Variants of a minibinder against a carboxypeptidase regulatory-like domain

The target was a carboxypeptidase regulatory-like domain-containing protein from Planctomycetota.

Target sequence: MTLTRRAAVAALFVLTCSALSCGGPKRKPTYPTEGTLLLAGKPVGGVTVFLYSTDANETEPTHPFATTNPDGTFSLTTSAQNDGAPAGEYIVTLLYEPLDSPLARAKGKPPTFDKKYSDPKTSPLRAKIENKPKNTLDPFDVR

Starting binder sequence: YERLERMRRILQDIMERFLYLTEGAQPAAAAGEDVAEPEWLLQQLRQPYERLYQKYLREVRRQQQ

In silico complex, binder last:
């Protein structure tokens, strides 16, 4: 994987240097978006949140994501840190893989999510992002 | 099968976001100072990827026994 990343970066640089300044297409505008994740009513940090566009006409999908803070809050990132996501409706999935070590086990057993939240085909979670300067999503309270 | 397939799909989704940040999101890096630090953002994806990948490998070994 690291070799592929280095090769891809080098190839992209060479291609852009060879072309006139006509760079690739502009990215869609993003709108800052914040939310909160609760597990059975309690905040949970270290959860990775993924957004999947539900627009069937989308030809250039984006990949918004976030990682929850210890207080359960998160801010979406698409192209730059905390820049939000394009306006639209999204399916939301969750990934929670806490560190599994002897020290972590001594602090107690980490909580787990229902597996349905990890797959966009089964997740009931939805987010709607509007064309406005700040979006605050309704809290997700999952089990 | 279903558990391994789910893990594989999630790993692919993380990789897509990683590639998006490294290849598609940075043509404007020369334009301003508000460009996010790529290493910090990439680390946000690297950690869950590595943890899930190790879990995936353990499950593969378990099913081969």
């Amino acid at each position: 994987m690291t070799l592929t990343r280095r090769a891809a970066v080098a190839a992209l640089f060479v291609l852009t240097c060879s072309a006139l300044s006509c760079g690739g297409p502009k990215r869609k505008p993003t709108y800052p978006t914040e939310g909160t994740l609760l597990l059975a009513g309690k905040p949970v940090g270290g959860v990775t949140v993924f957004l999947y566009s539900t627009d069937a006409n989308e030809t250039e999908p984006t990949h918004p994501f976030a990682t929850t803070n210890p207080d359960g809050t998160f801010s979406l990132t698409t192209s730059a840190q905390n820049d939000g996501a394009p306006a639209g409706e999204y399916i939301v999935t969750l990934l929670y893989e806490p560190l599994d070590s002897p020290l972590a086990r001594a602090k107690g057993k980490p909580p787990t999510f229902d597996k349905k939240y990890s797959d966009p085909k089964t997740s009931p979670l939805r987010a709607k992002i509007e064309n406005k300067p700040k979006n605050t999503l309704d809290p997700f309270d999952v089990r | 099968y279903e558990r391994l397939e789910r893990m594989r799909r999630i790993l692919q989704d993380i990789m897509e976001r990683f590639l998006y940040l490294t290849e598609g999101a940075q043509p404007a890096a020369a334009a301003g100072e508000d460009v996010a630090e790529p290493e910090w953002l990439l680390q946000q994806l690297r950690q869950p990827y590595e943890r899930l990948y190790q879990k995936y490998l353990r499950e593969v070994r378990r099913q081969q026994q």

All structures and changes in binding were computed, not measured.

1. The first round made R9->F in the starting binder, whose R9, on helix 1, formed a salt bridge with target D119. The replacement reduced predicted binding, and the start remained the incumbent. The variant could not be placed reliably on the target. Phenylalanine cannot pair with a carboxylate, which probably explained the loss.

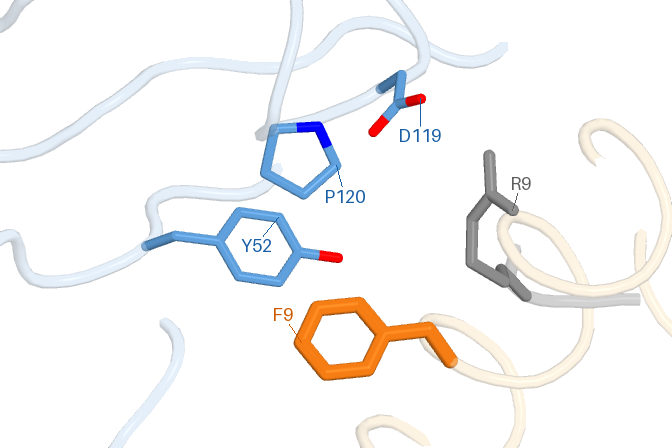
Binder R9->F near target Y52, D119 and P120, with the old side chain gray, the new one orange and target residues blue. Throughout, dashed lines are the polar contacts of just the one model drawn; a bond that most other predictions lack is treated as absent in the text.

2. G24->W replaced a helix 1 glycine that only grazed target R27. The variant roughly matched the incumbent in predicted binding and was not kept. The tryptophan lay against target P25, R27 and S79, and the binder shifted. Binder D34, A36 and W40 gained contacts while Y20 and L41 lost some, so the effects may have cancelled.

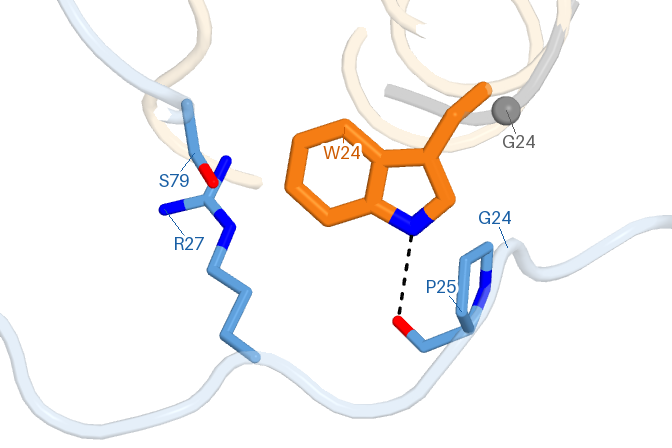
Binder G24->W near target P25, R27 and S79.

3. G24->A/P27->E/P38->H changed the same glycine and two prolines, one in each helix, that had no stable target contact. Scoring suggested better binding, and the variant became the incumbent. In a shifted pose, A24 rested on target S79, binder E27 formed a salt bridge with target R27, and H38 hydrogen-bonded to the S79 backbone. Binder Y20 also gained a hydrogen bond to target R27. Both the polar contacts and the removal of helical prolines may have helped, but no replacement could be credited alone.

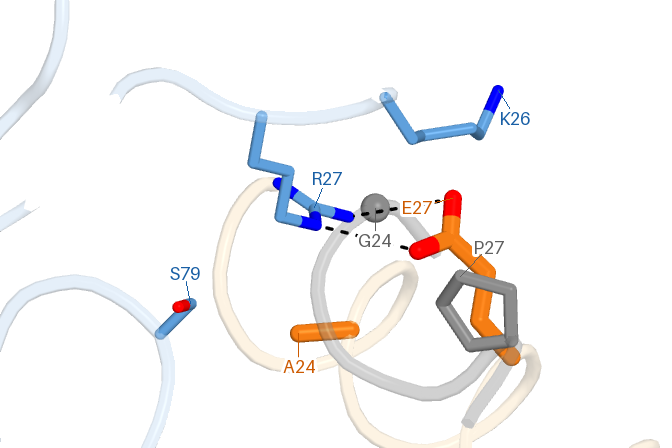
Binder G24->A/P27->E near target K26, R27 and S79.

4. I14->E/E16->H/R17->K altered the middle of helix 1. I14 lay against target F50 and L95, and E16 grazed target H63. R17 contacted target F50, H63 and F65 and hydrogen-bonded to the backbone of target L51. In this binder, the set sharply reduced predicted binding and was dropped. No dependable pose emerged. A carboxylate on a hydrophobic patch and the loss of arginine's flat guanidinium group were both plausible causes.

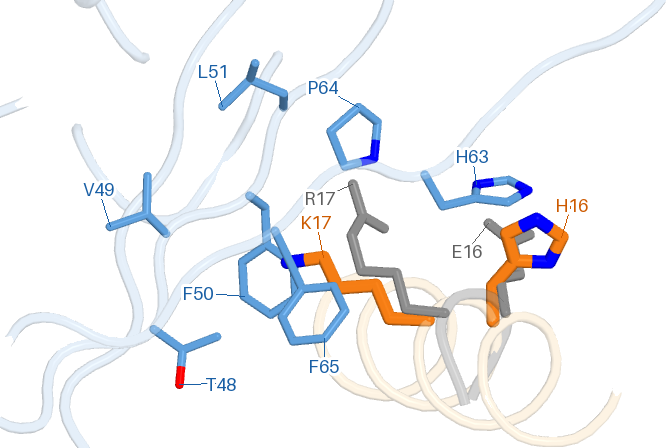
Binder E16->H/R17->K near target F50, L51, H63 and F65.

5. T22->L changed a helix 1 residue with no lasting target contact. The variant stood about level with the incumbent in computed binding and was set aside. Leucine found no partner either, so its added hydrophobic surface apparently went unused.

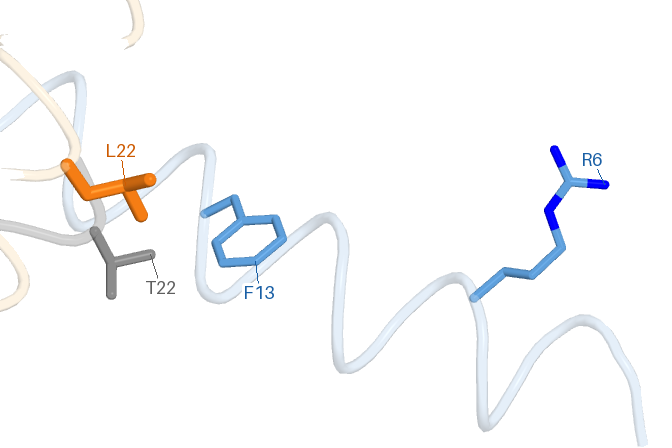
Binder T22->L with target R6 and F13.

6. I10->L/L45->M replaced I10, which rested on target L95, and the helix 2 residue L45, which rested on target F65. Scoring suggested much poorer binding, and the incumbent stayed. The variant's placement was uncertain. Both replacements preserved hydrophobicity, so side-chain shape probably mattered at one or both sites.

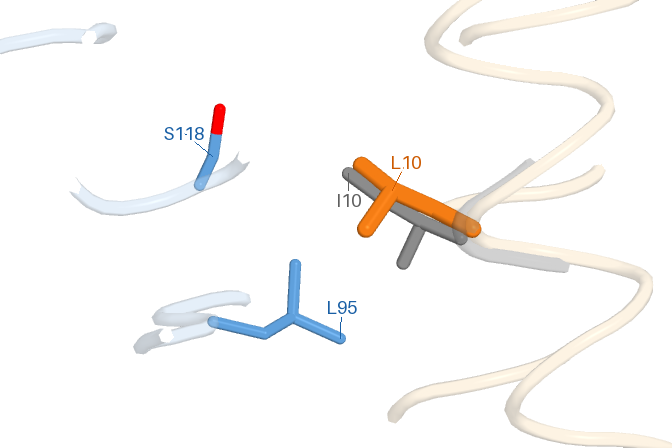
Binder I10->L near target L95 and S118.

7. E27->N/E37->H/Q44->S replaced the salt-bridge partner of target R27, a glutamate lying against target Q81, and a glutamine that brushed target T67. The set greatly weakened modelled binding and was discarded. No reliable complex was predicted. Removing two negative charges, one of them paired, may have contributed.

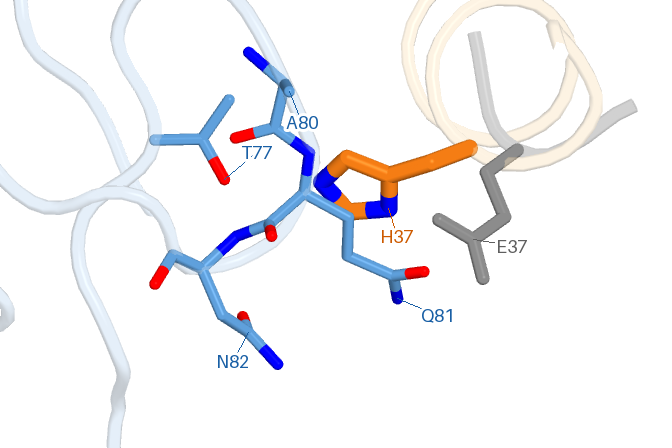
Binder E37->H near target T77, A80, Q81 and N82.

8. E16->L changed the glutamate at the edge of target H63. Predicted binding about equalled that of the incumbent, which was retained. Leucine made fuller contact with H63 to no evident benefit, suggesting a peripheral site.

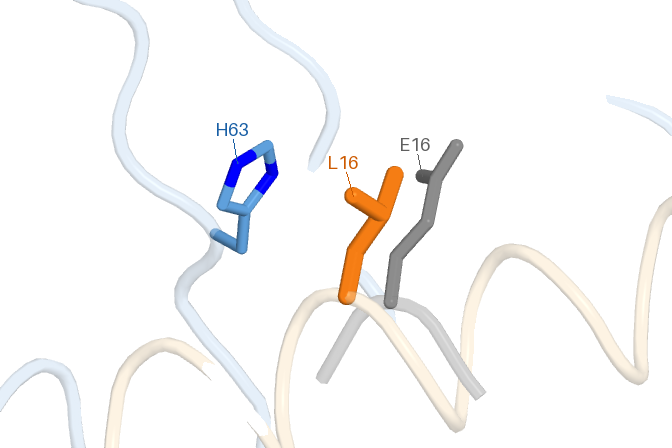
Binder E16->L beside target H63.

9. E37->D shortened the helix 2 side chain that lay against target Q81. Scoring suggested essentially unchanged binding, and E37 stayed. Aspartate preserved both the charge and the Q81 contact, which probably explained the tolerance.

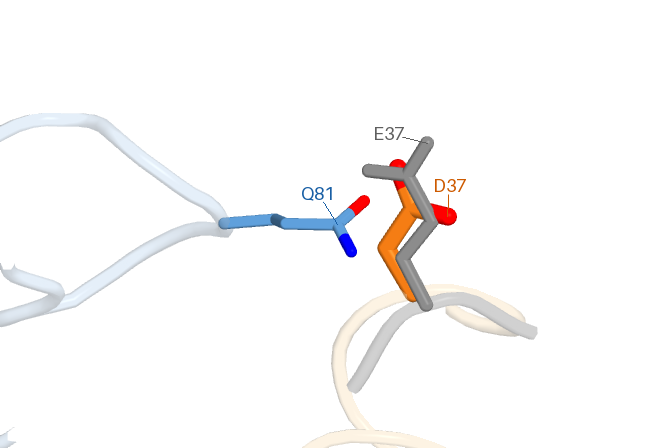
Binder E37->D beside target Q81.

10. T22->A/H38->Q changed the noncontacting threonine and the histidine bonded to the target S79 backbone. The pair did not appreciably alter predicted binding and was not carried forward. Q38 only brushed target S79 and A80, and binder R17 lost contact with target F65. Meanwhile, binder E37 gained a hydrogen bond to the target Q81 backbone, and L41 reached target A80. The histidine's bond thus appeared dispensable or replaceable.

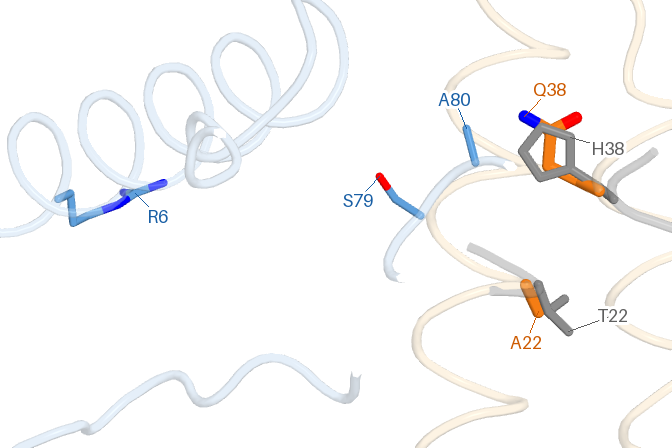
Binder T22->A/H38->Q with target R6, S79 and A80.

11. L41->Y enlarged a helix 2 residue that sat against target F65, T77 and Q81. The variant fell far short of the incumbent in predicted binding and was dropped. It had no well-defined pose, possibly because the rigid aromatic ring needed more room than the site offered.

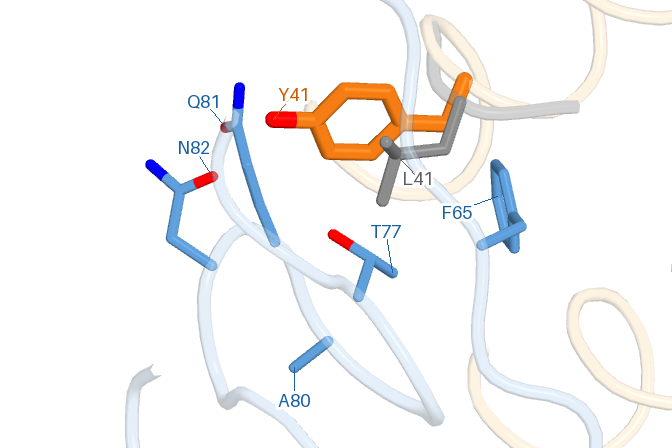
Binder L41->Y near target F65, T77 and Q81.

12. I10->Q/E27->W/P48->H replaced the isoleucine on target L95, the glutamate paired with target R27, and a helix 2 proline that skimmed target T48, L95 and E97. Scoring suggested far poorer binding, and the incumbent stood. New contacts could not be assigned with confidence. A polar amide at a hydrophobic site and the removal of a charge pair were possible causes, though the histidine could also have contributed.

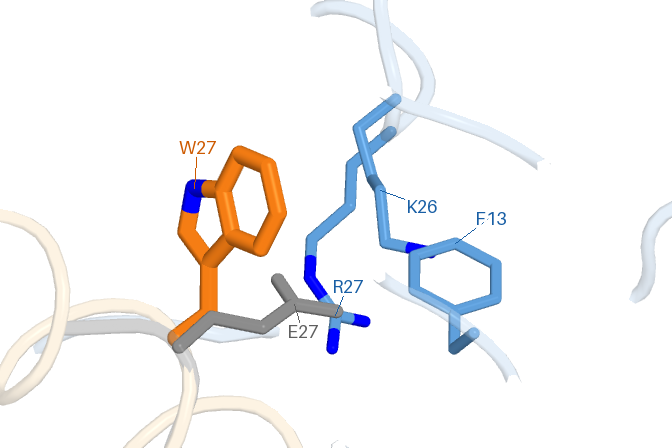
Binder E27->W with target F13, K26 and R27.

13. Q26->E added a charge at a helix 1 position without a stable target contact. The replacement left computed binding about the same and was not adopted. Unlike its binder neighbour E27, the new glutamate found no steady partner.

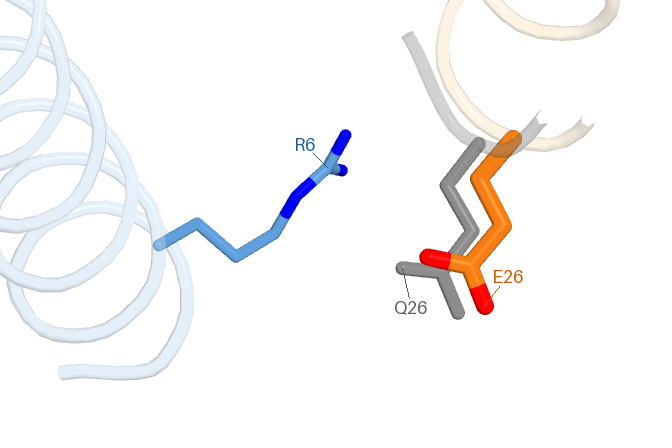
Binder Q26->E with target R6.

14. L41->A trimmed the leucine that contacted target F65, T77 and Q81. The variant outperformed the incumbent in predicted binding and succeeded it. Alanine only grazed F65 and T77, but binder Y20 reached target S79, and E37 gained contact with target A80 and a backbone-to-backbone hydrogen bond with Q81. Binder R51 lost contact with target P98. Together with the tyrosine result, this suggested that less bulk at position 41 let neighbouring residues settle against the target.

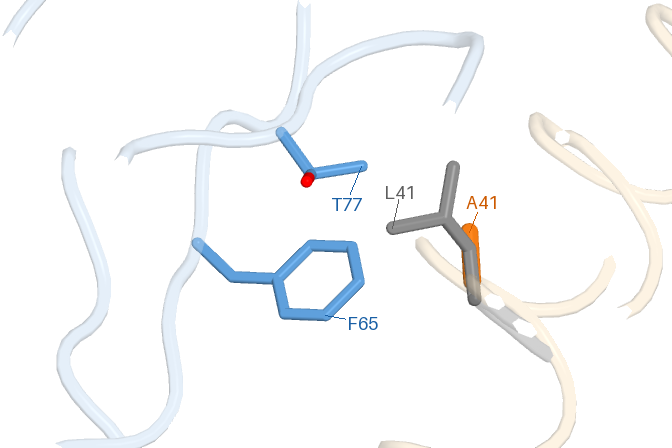
Binder L41->A near target F65 and T77.

15. L21->V shortened a helix 1 side chain lying on target F65 and S79. Scoring suggested better binding, and the variant became the incumbent. Valine kept both contacts, while binder Y20 lost its packing against target R27 and A24 its packing against S79. The contacts did not explain the gain.

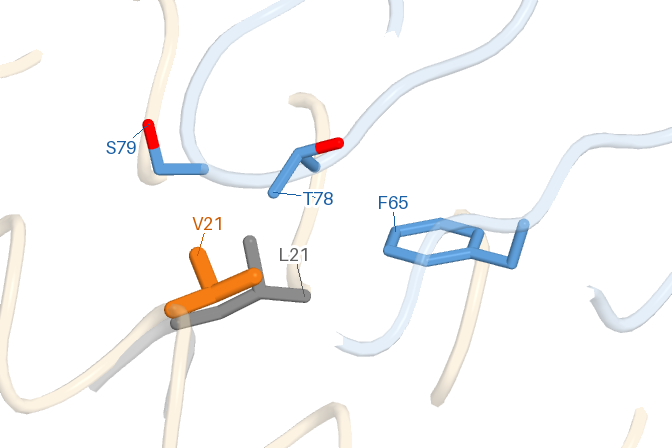
Binder L21->V near target F65, T78 and S79.

16. Y1->S/R3->E changed two N-terminal residues, neither in steady contact with the target. In this binder, the pair strongly boosted predicted binding, and both replacements were kept. S1 remained free, while E3 formed a salt bridge with target K115. Because binder R6 held a like charge near that lysine, the charge reversal plausibly improved local electrostatics, although its effect was not separated from that of Y1->S.

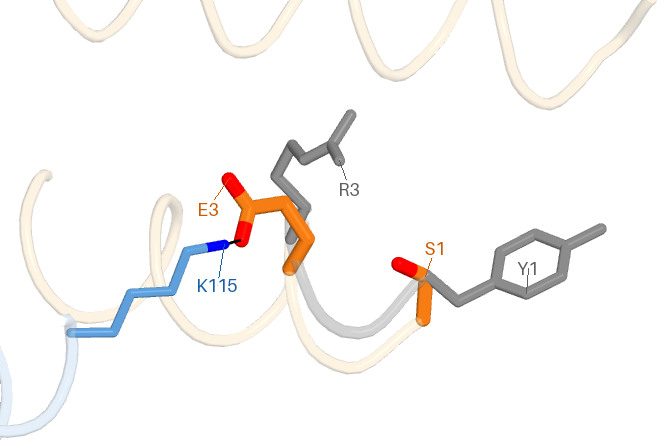
Binder Y1->S/R3->E with target K115.

17. R6->L/E37->H/L45->F replaced the arginine near target K115, the glutamate that contacted target A80 and Q81, and the leucine on target F65. The variant underperformed the incumbent by a wide margin in predicted binding and was rejected. Its pose was unresolved. Any relief of charge repulsion may have been outweighed by crowding at position 45 or by histidine at position 37, a replacement shared with round 7.

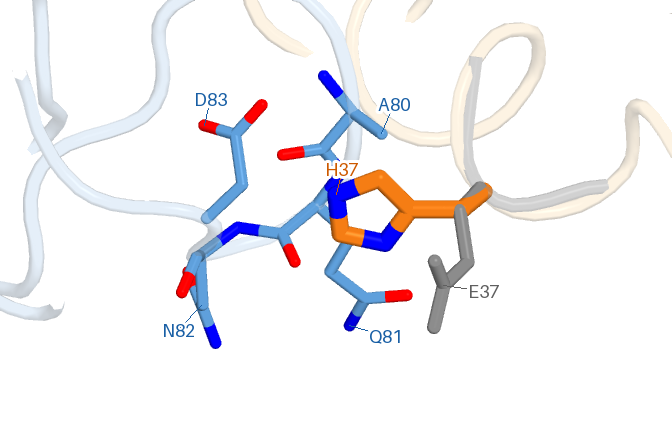
Binder E37->H near target A80, Q81, N82 and D83.

The best design was that of round 16, which carried Y1->S/R3->E/L21->V/G24->A/P27->E/P38->H/L41->A. It had a confidently modelled interface and was predicted to bind far better than the start.

Final binder sequence: SEELERMRRILQDIMERFLYVTEAAQEAAAAGEDVAEHEWALQQLRQPYERLYQKYLREVRRQQQ

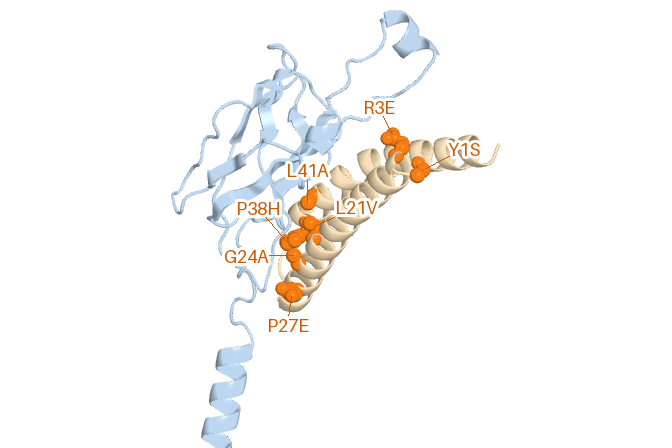
The final complex, with the target pale blue, the binder pale orange and side chains that differ from the start as orange spheres.

The predictions favored a closely fitted hydrophobic centre, with binder I10 and L52 on target L95, I14 on target F50, and V21 and L45 on target F65. Binder R17 lay across target F50, H63 and F65 while bonding to the target backbone, and binder D13 and Y20 hydrogen-bonded to target Y52 and R27, respectively. Of these positions, only 21 was varied alone.

Around that centre, the predictions favored complementary charges: binder E3 with target K115, R9 with target D119, E27 with target R27, and K55 with target E97. They preferred alanine at binder position 41 and valine over leucine at 21, and accepted either acidic residue at 37. They disfavored phenylalanine at 9, tyrosine at 41, and the combined replacements that disturbed I10, I14, R17 or L45 or removed the acid at 27 or 37. Larger hydrophobic surfaces at 16, 22 or 24 and an unpaired charge at 26 brought no predicted gain.